An exposed β-strand poses a particular chemical problem: its backbone offers hydrogen bonds to almost any partner strand, so specific recognition must come from the surrounding side chains. The target here, DprA-like DNA processing chain A from Microbacteriaceae, presented such a strand among hydrophobic side chains and charged loops. All structures and effects described are computed predictions, untested by experiment.

Target sequence: MSVRVLITGSREIKQRSTVAAAITQTWVDFGRQPLTVIHGNARGADKLAGQVARDNRGRATEEIHPAIWQPEGPNGPTDKLAGFTRNQKMVDLGADICLAFLKEGERNSGTRDCIRRAMKAGINVFETWEAADHVVVARNGATR

Starting 89-residue minibinder: MSRKSNGEILAFLIRFKLDGKVVEFYIYYDPEKKEYVLPYEYSEEELEKAIEILERLLRRAKRYLPKSMVGELREAIRFLKRVLRRVRR

Initially, binder A11, L13 and R15 in strand 1 paired through backbone hydrogen bonds with target R139, V137 and V135. Binder helix 1 lay against target W129, H134 and V136, while strands 2 and 3 and helix 2 reached the target loop around T143. Each design was made from the best so far, called the current lead, and compared with it.

## Design 1: Y36->R

Computationally, the binder carrying Y36->R bound comparably to the current lead, the starting design. In strand 3, the tyrosine had rested against target T143, which the arginine only grazed. New contacts elsewhere, including binder I9 with target R139, may have compensated. The substitution was not retained.

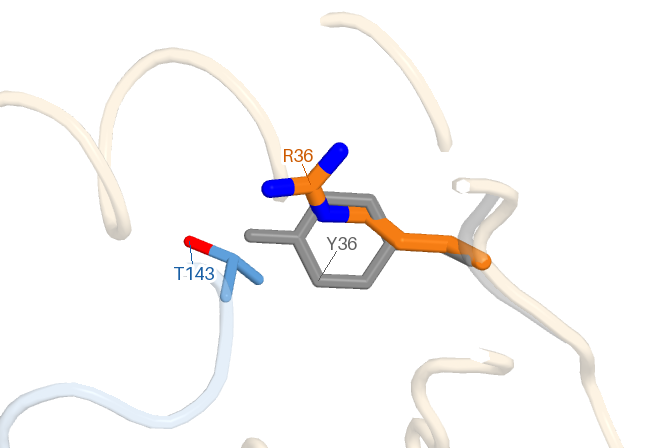
Y36->R beside target T143, with the old binder laid onto the new pose (old side chain gray, new orange, target residues blue). Throughout, dashed lines are the polar contacts of just the one model drawn; a bond that most other predictions lack is treated as absent in the text.

## Design 2: F12->Y and K49->N

Relative to the current lead, F12->Y with K49->N was predicted to strongly disfavor complex formation. Either ring at strand 1 position 12 contacted target A138, while N49 gave up a marginal contact with target D133. Binder R56 lost its salt bridge to target E104. A hydroxyl in hydrophobic surroundings may have been costly, but neither substitution was tested alone.

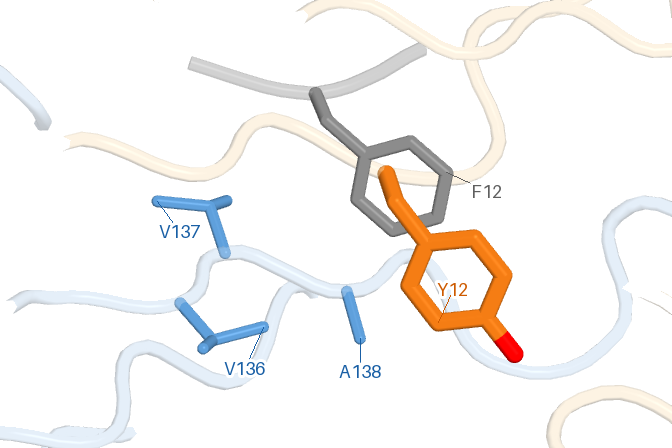
F12->Y beside target V136, V137 and A138.

## Design 3: L57->K and A61->N

Carrying L57->K and A61->N, the binder was predicted to bind far worse than the current lead. Both original helix 1 residues had touched target W129. The lysine kept that contact but lost target V136 and approached the like-charged target R112; the asparagine merely brushed target E104 and G105. Together they probably made a poor cover for a hydrophobic patch.

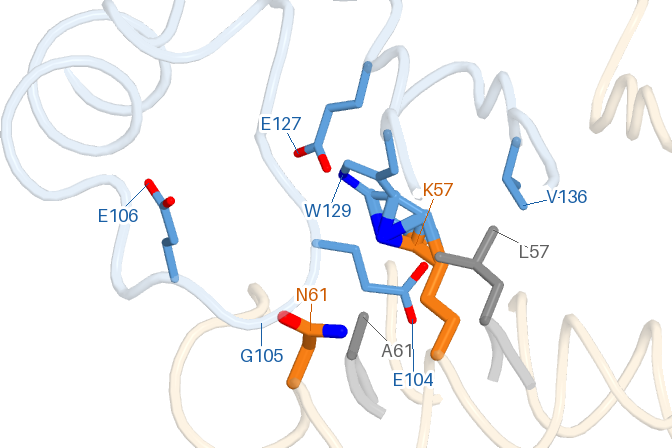
L57->K and A61->N among target E104, G105, W129 and V136.

## Design 4: A11->Y

In the calculations, the binder carrying A11->Y bound unfavorably compared with the current lead. Strand 1 stayed paired with target R139, and the tyrosine added a hydrogen bond to target R144. However, binder E72 lost its bond to the target G141 backbone, suggesting that the larger residue disturbed the fit of this loop.

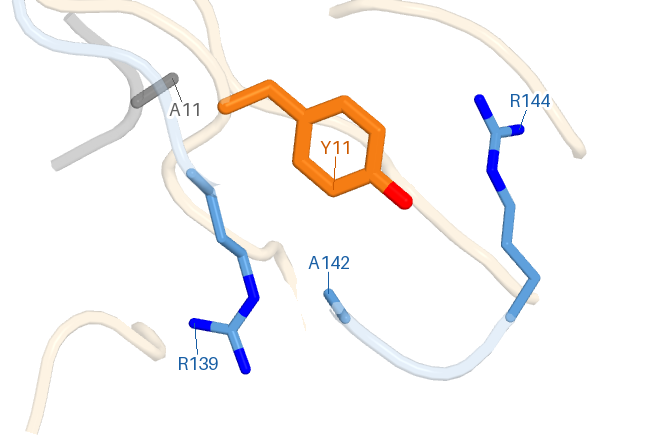
A11->Y near target R139, A142 and R144.

## Design 5: Y29->W and E75->R

Relative to the current lead, Y29->W with E75->R was predicted to favor complex formation. In strand 2, tryptophan lay against target T143 as tyrosine had, and helix 2 position 75 had no stable target contact before or after. Elsewhere, binder M1 and S2 gained hydrogen bonds to target D29. Contacts at the substituted positions did not explain the gain. Both substitutions were carried forward.

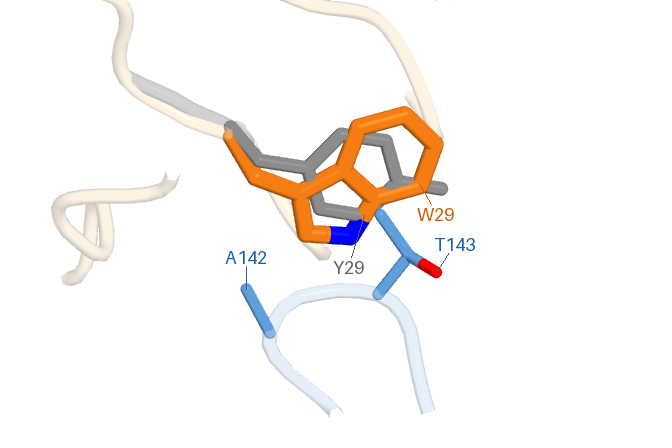
Y29->W beside target A142 and T143, with the old binder laid onto the new pose.

## Design 6: R3->K

Carrying R3->K, the binder was expected to bind like the current lead. In the N-terminal loop, the arginine had sat near the like-charged target R139, whereas the lysine made no persistent contact. Any repulsion relieved was apparently minor, and binder R3 was kept.

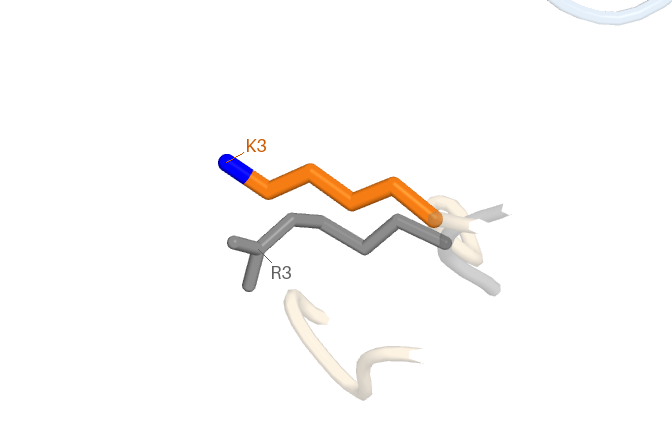
R3->K, with no target residue close enough to be drawn.

## Design 7: A11->Y

Computationally, the binder carrying A11->Y, now alongside W29 and R75, bound very unfavorably compared with the current lead. The tyrosine preserved the strand pairing and leaned on target R139, but binder W29, Y36 and E72 all lost interactions with target T143. In both backgrounds, bulk at position 11 appeared to compromise the hold on this loop.

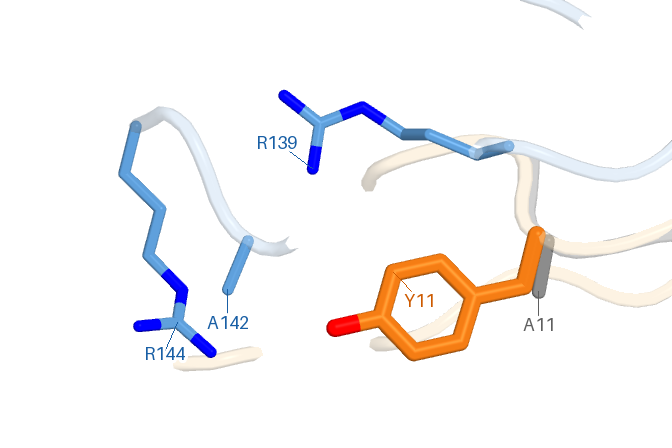
A11->Y with target R139, A142 and R144.

## Design 8: I14->M and E72->K

Relative to the current lead, I14->M with E72->K strongly disfavored complex formation in the model. The strand 1 methionine made fuller contact with target V136. In helix 2, the lysine bonded to the target R139 and G141 backbones, replacing the glutamate's interaction with target T143. Binder Y36 also left T143, and the binder's N-terminus lost some hydrogen bonding to target D29. These losses may have outweighed the gains.

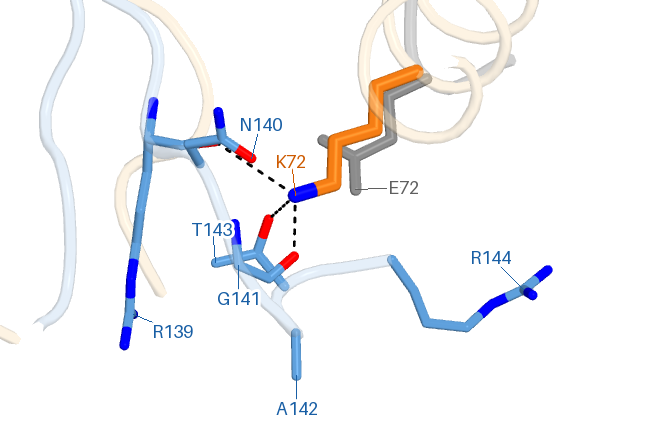
E72->K beside target R139 through R144.

## Design 9: M1->Y

Carrying M1->Y, the binder was predicted to bind far worse than the current lead. The terminal methionine had formed a backbone hydrogen bond to target D29; the tyrosine found no stable partner. Binder S2 lost its bonds to D29 too, suggesting that the N-terminus had come loose.

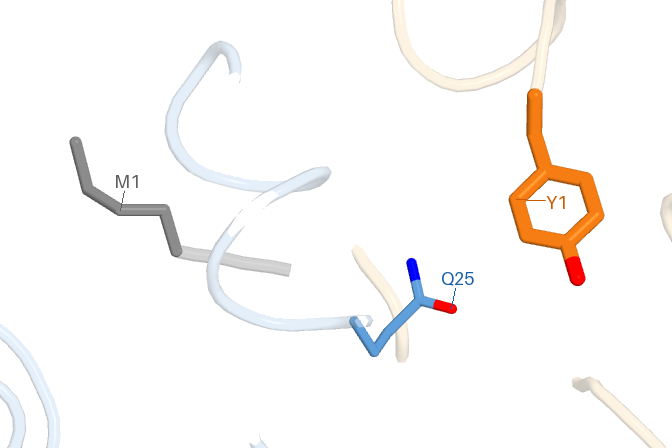
M1->Y near target Q25, with the old binder laid onto the new pose.

## Design 10: R56->T and L57->I

As modelled, the binder carrying R56->T and L57->I bound less favorably than the current lead. In helix 1, isoleucine preserved the contacts with target W129 and V136 and also touched target E104. The short, neutral threonine lost the arginine's salt bridge to E104, a plausible cause that this pair could not isolate.

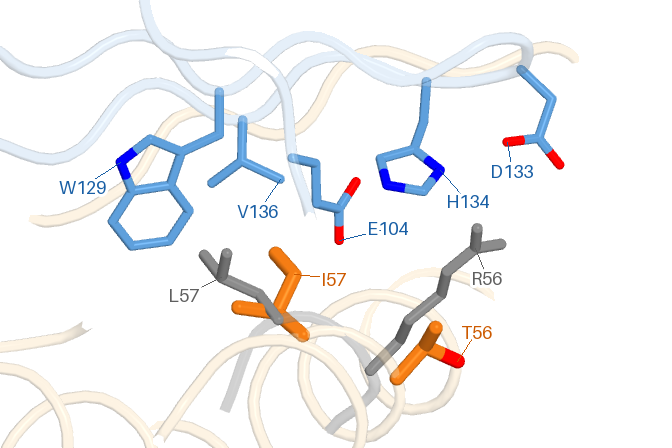
R56->T and L57->I among target E104, W129, D133, H134 and V136.

## Design 11: S2->W

Relative to the current lead, S2->W was computed to favor complex formation. In the N-terminal loop, serine had bonded to target D29 and touched target F126. Tryptophan kept the backbone bond, spread across target A22, Q25, D29, F126 and V137, and hydrogen-bonded to target T26. Binder R3 replaced M1 as a backbone partner of D29. The indole, a broad nonpolar ring system with a hydrogen-bond donor, probably suited this partly hydrophobic surface between the target's helix and sheet. This design became the current lead.

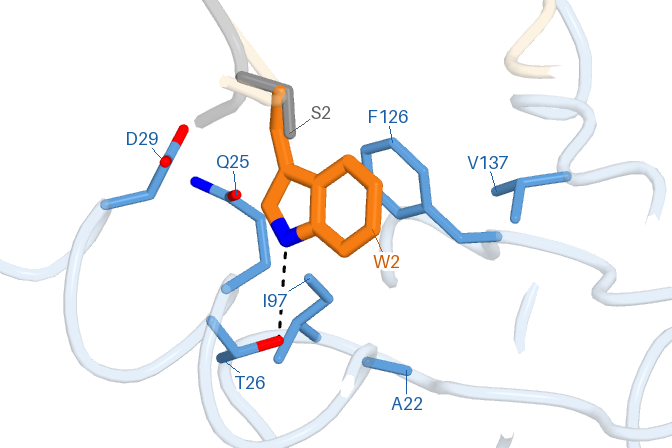
S2->W among target A22, Q25, T26, D29, F126 and V137.

## Design 12: E72->D

Carrying E72->D, the binder was expected to bind worse than the current lead. The shorter helix 2 side chain still touched and hydrogen-bonded to target T143, so local contacts did not explain the decline. Farther away, binder L54 lost contact with target V136.

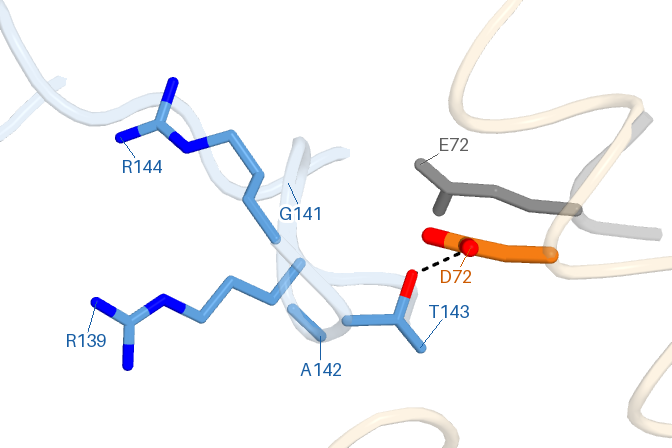
E72->D near target R139, G141 and T143.

## Design 13: L57->F and R60->V

Computationally, the binder carrying L57->F and R60->V bound unfavorably compared with the current lead. Both helix 1 positions kept their target partners, W129 and V136 for position 57 and E104 for position 60. However, binder L54 separated from target V136, and binder R56 from target H134. The larger ring or the β-branched valine may have changed how the helix sat.

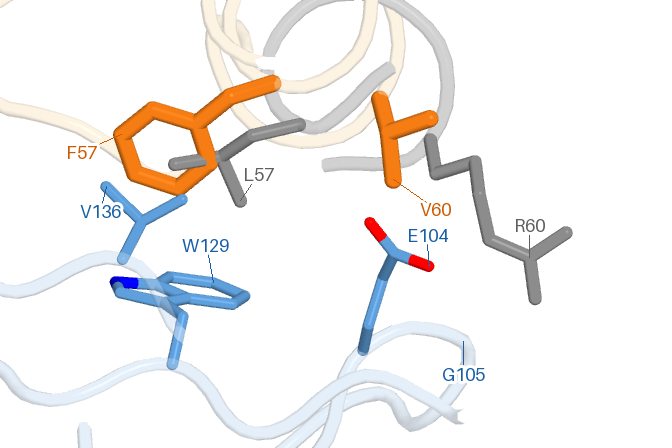
L57->F and R60->V beside target E104, G105, W129 and V136.

## Design 14: F12->M and L57->E

Relative to the current lead, F12->M with L57->E was predicted to disfavor complex formation greatly. Methionine retained the strand 1 contact with target A138. Glutamate bonded to target H134, but abandoned target W129 and V136 and lay near the acidic target E104. Lost hydrophobic contact and charge repulsion were likely contributors, despite new salt bridges from binder R56 and R60.

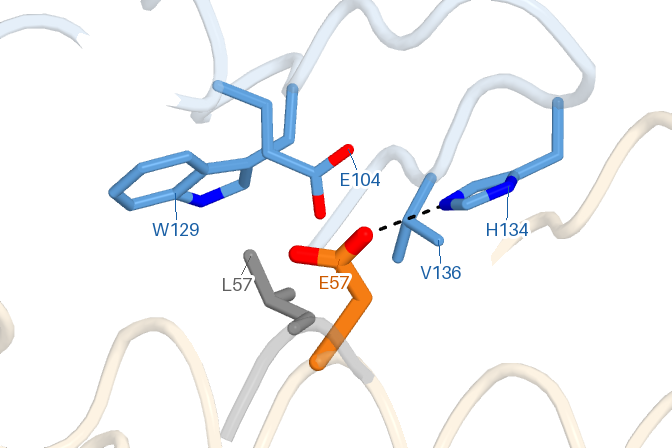
L57->E among target E104, W129, H134 and V136.

## Design 15: L54->Y and R56->D

Carrying L54->Y and R56->D, the binder was predicted to bind far worse than the current lead. In helix 1, L54 had contacted target V136, and R56 had formed a salt bridge with target E104. The new complex could not be modelled reliably, so crowding by tyrosine and repulsion of aspartate remained conjectures.

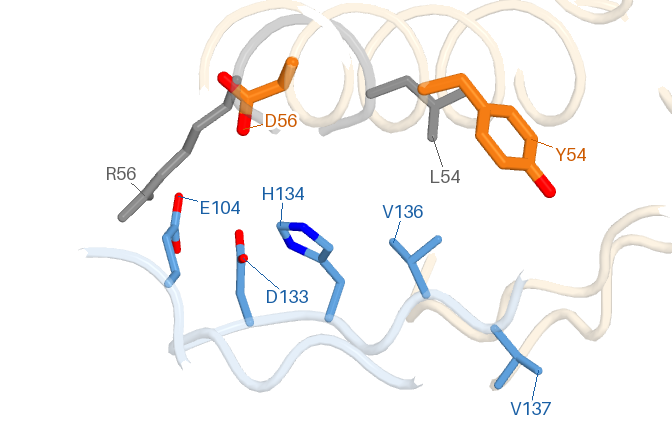
L54->Y and R56->D with target E104, D133, H134 and V136.

## Design 16: R60->Q and Y64->V

In the calculations, the binder carrying R60->Q and Y64->V bound less favorably than the current lead. In helix 1, glutamine stayed against target E104. Valine touched target R112 but lacked the tyrosine's backbone hydrogen bond to it and its contact with target R107. Reduced reach at position 64 or the loss of positive charge at position 60 could have been responsible.

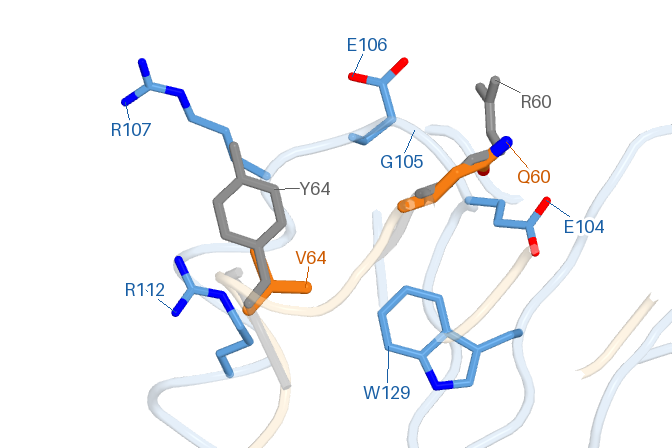
R60->Q and Y64->V near target E104, R107 and R112.

## Design 17: A61->S and P66->S

Relative to the current lead, A61->S with P66->S was predicted to favor complex formation. In helix 1, S61 kept alanine's contact with target W129 and added a hydrogen bond to the target G105 backbone. In the following loop, S66 lost proline's glancing contact with target R112. Binder R60 gained a salt bridge to target E104, and binder Y64 settled against target G105 and E106, although binder E72 lost its bond to target T143. The new hydroxyl at position 61, a more flexible loop, or both may have improved the helix's fit. Both substitutions were retained.

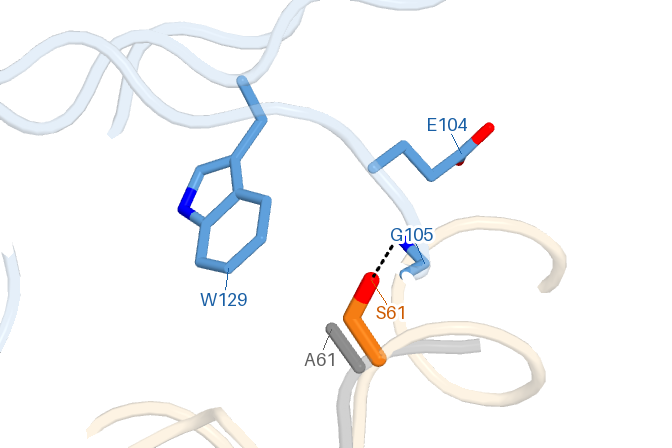
A61->S beside target E104, G105 and W129.

## The final design and the target's preferences

Design 17 was the best overall, with predicted binding far better than that of the starting design. It carried S2->W, Y29->W, A61->S, P66->S and E75->R.

Final sequence: MWRKSNGEILAFLIRFKLDGKVVEFYIYWDPEKKEYVLPYEYSEEELEKAIEILERLLRRSKRYLSKSMVGELRRAIRFLKRVLRRVRR

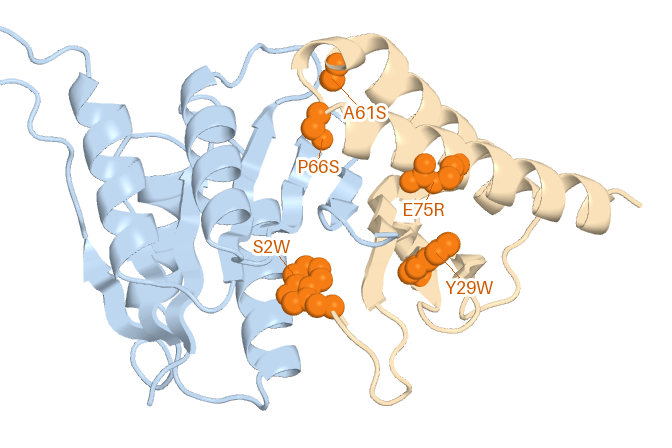
The whole final complex, with the target pale blue, the binder pale orange and side chains that differ from the start as orange spheres.

The predictions favored a binder that paired with target V135, V137 and R139 through positions 15, 13 and 11, with side chains engaging the surfaces around this strand. Tryptophan at binder position 2, lying between target A22, T26 and F126, was the only improvement traced to a single substitution. Along helix 1, the favored pattern was leucine at positions 54 and 57 over the target V136 and W129 patch, arginine at 56 and 60 facing target E104, a small residue at 61 able to bond to target G105, and tyrosine at 64 along the adjoining target loop. These helix preferences were inferred from paired substitutions. Binder F12 covered target A138, while binder W29 and Y36 met target T143, although position 36 also tolerated arginine. Glutamate was preferred to aspartate at binder position 72 for unclear reasons, and in the final complex it was binder R75 that bonded to T143.

The predictions argued against tyrosine at binder positions 1 and 11, and against combinations that placed either charge at position 57 or removed the arginine at 56. More generally, they disfavored gaining a local contact at the cost of loosening the binder's hold elsewhere.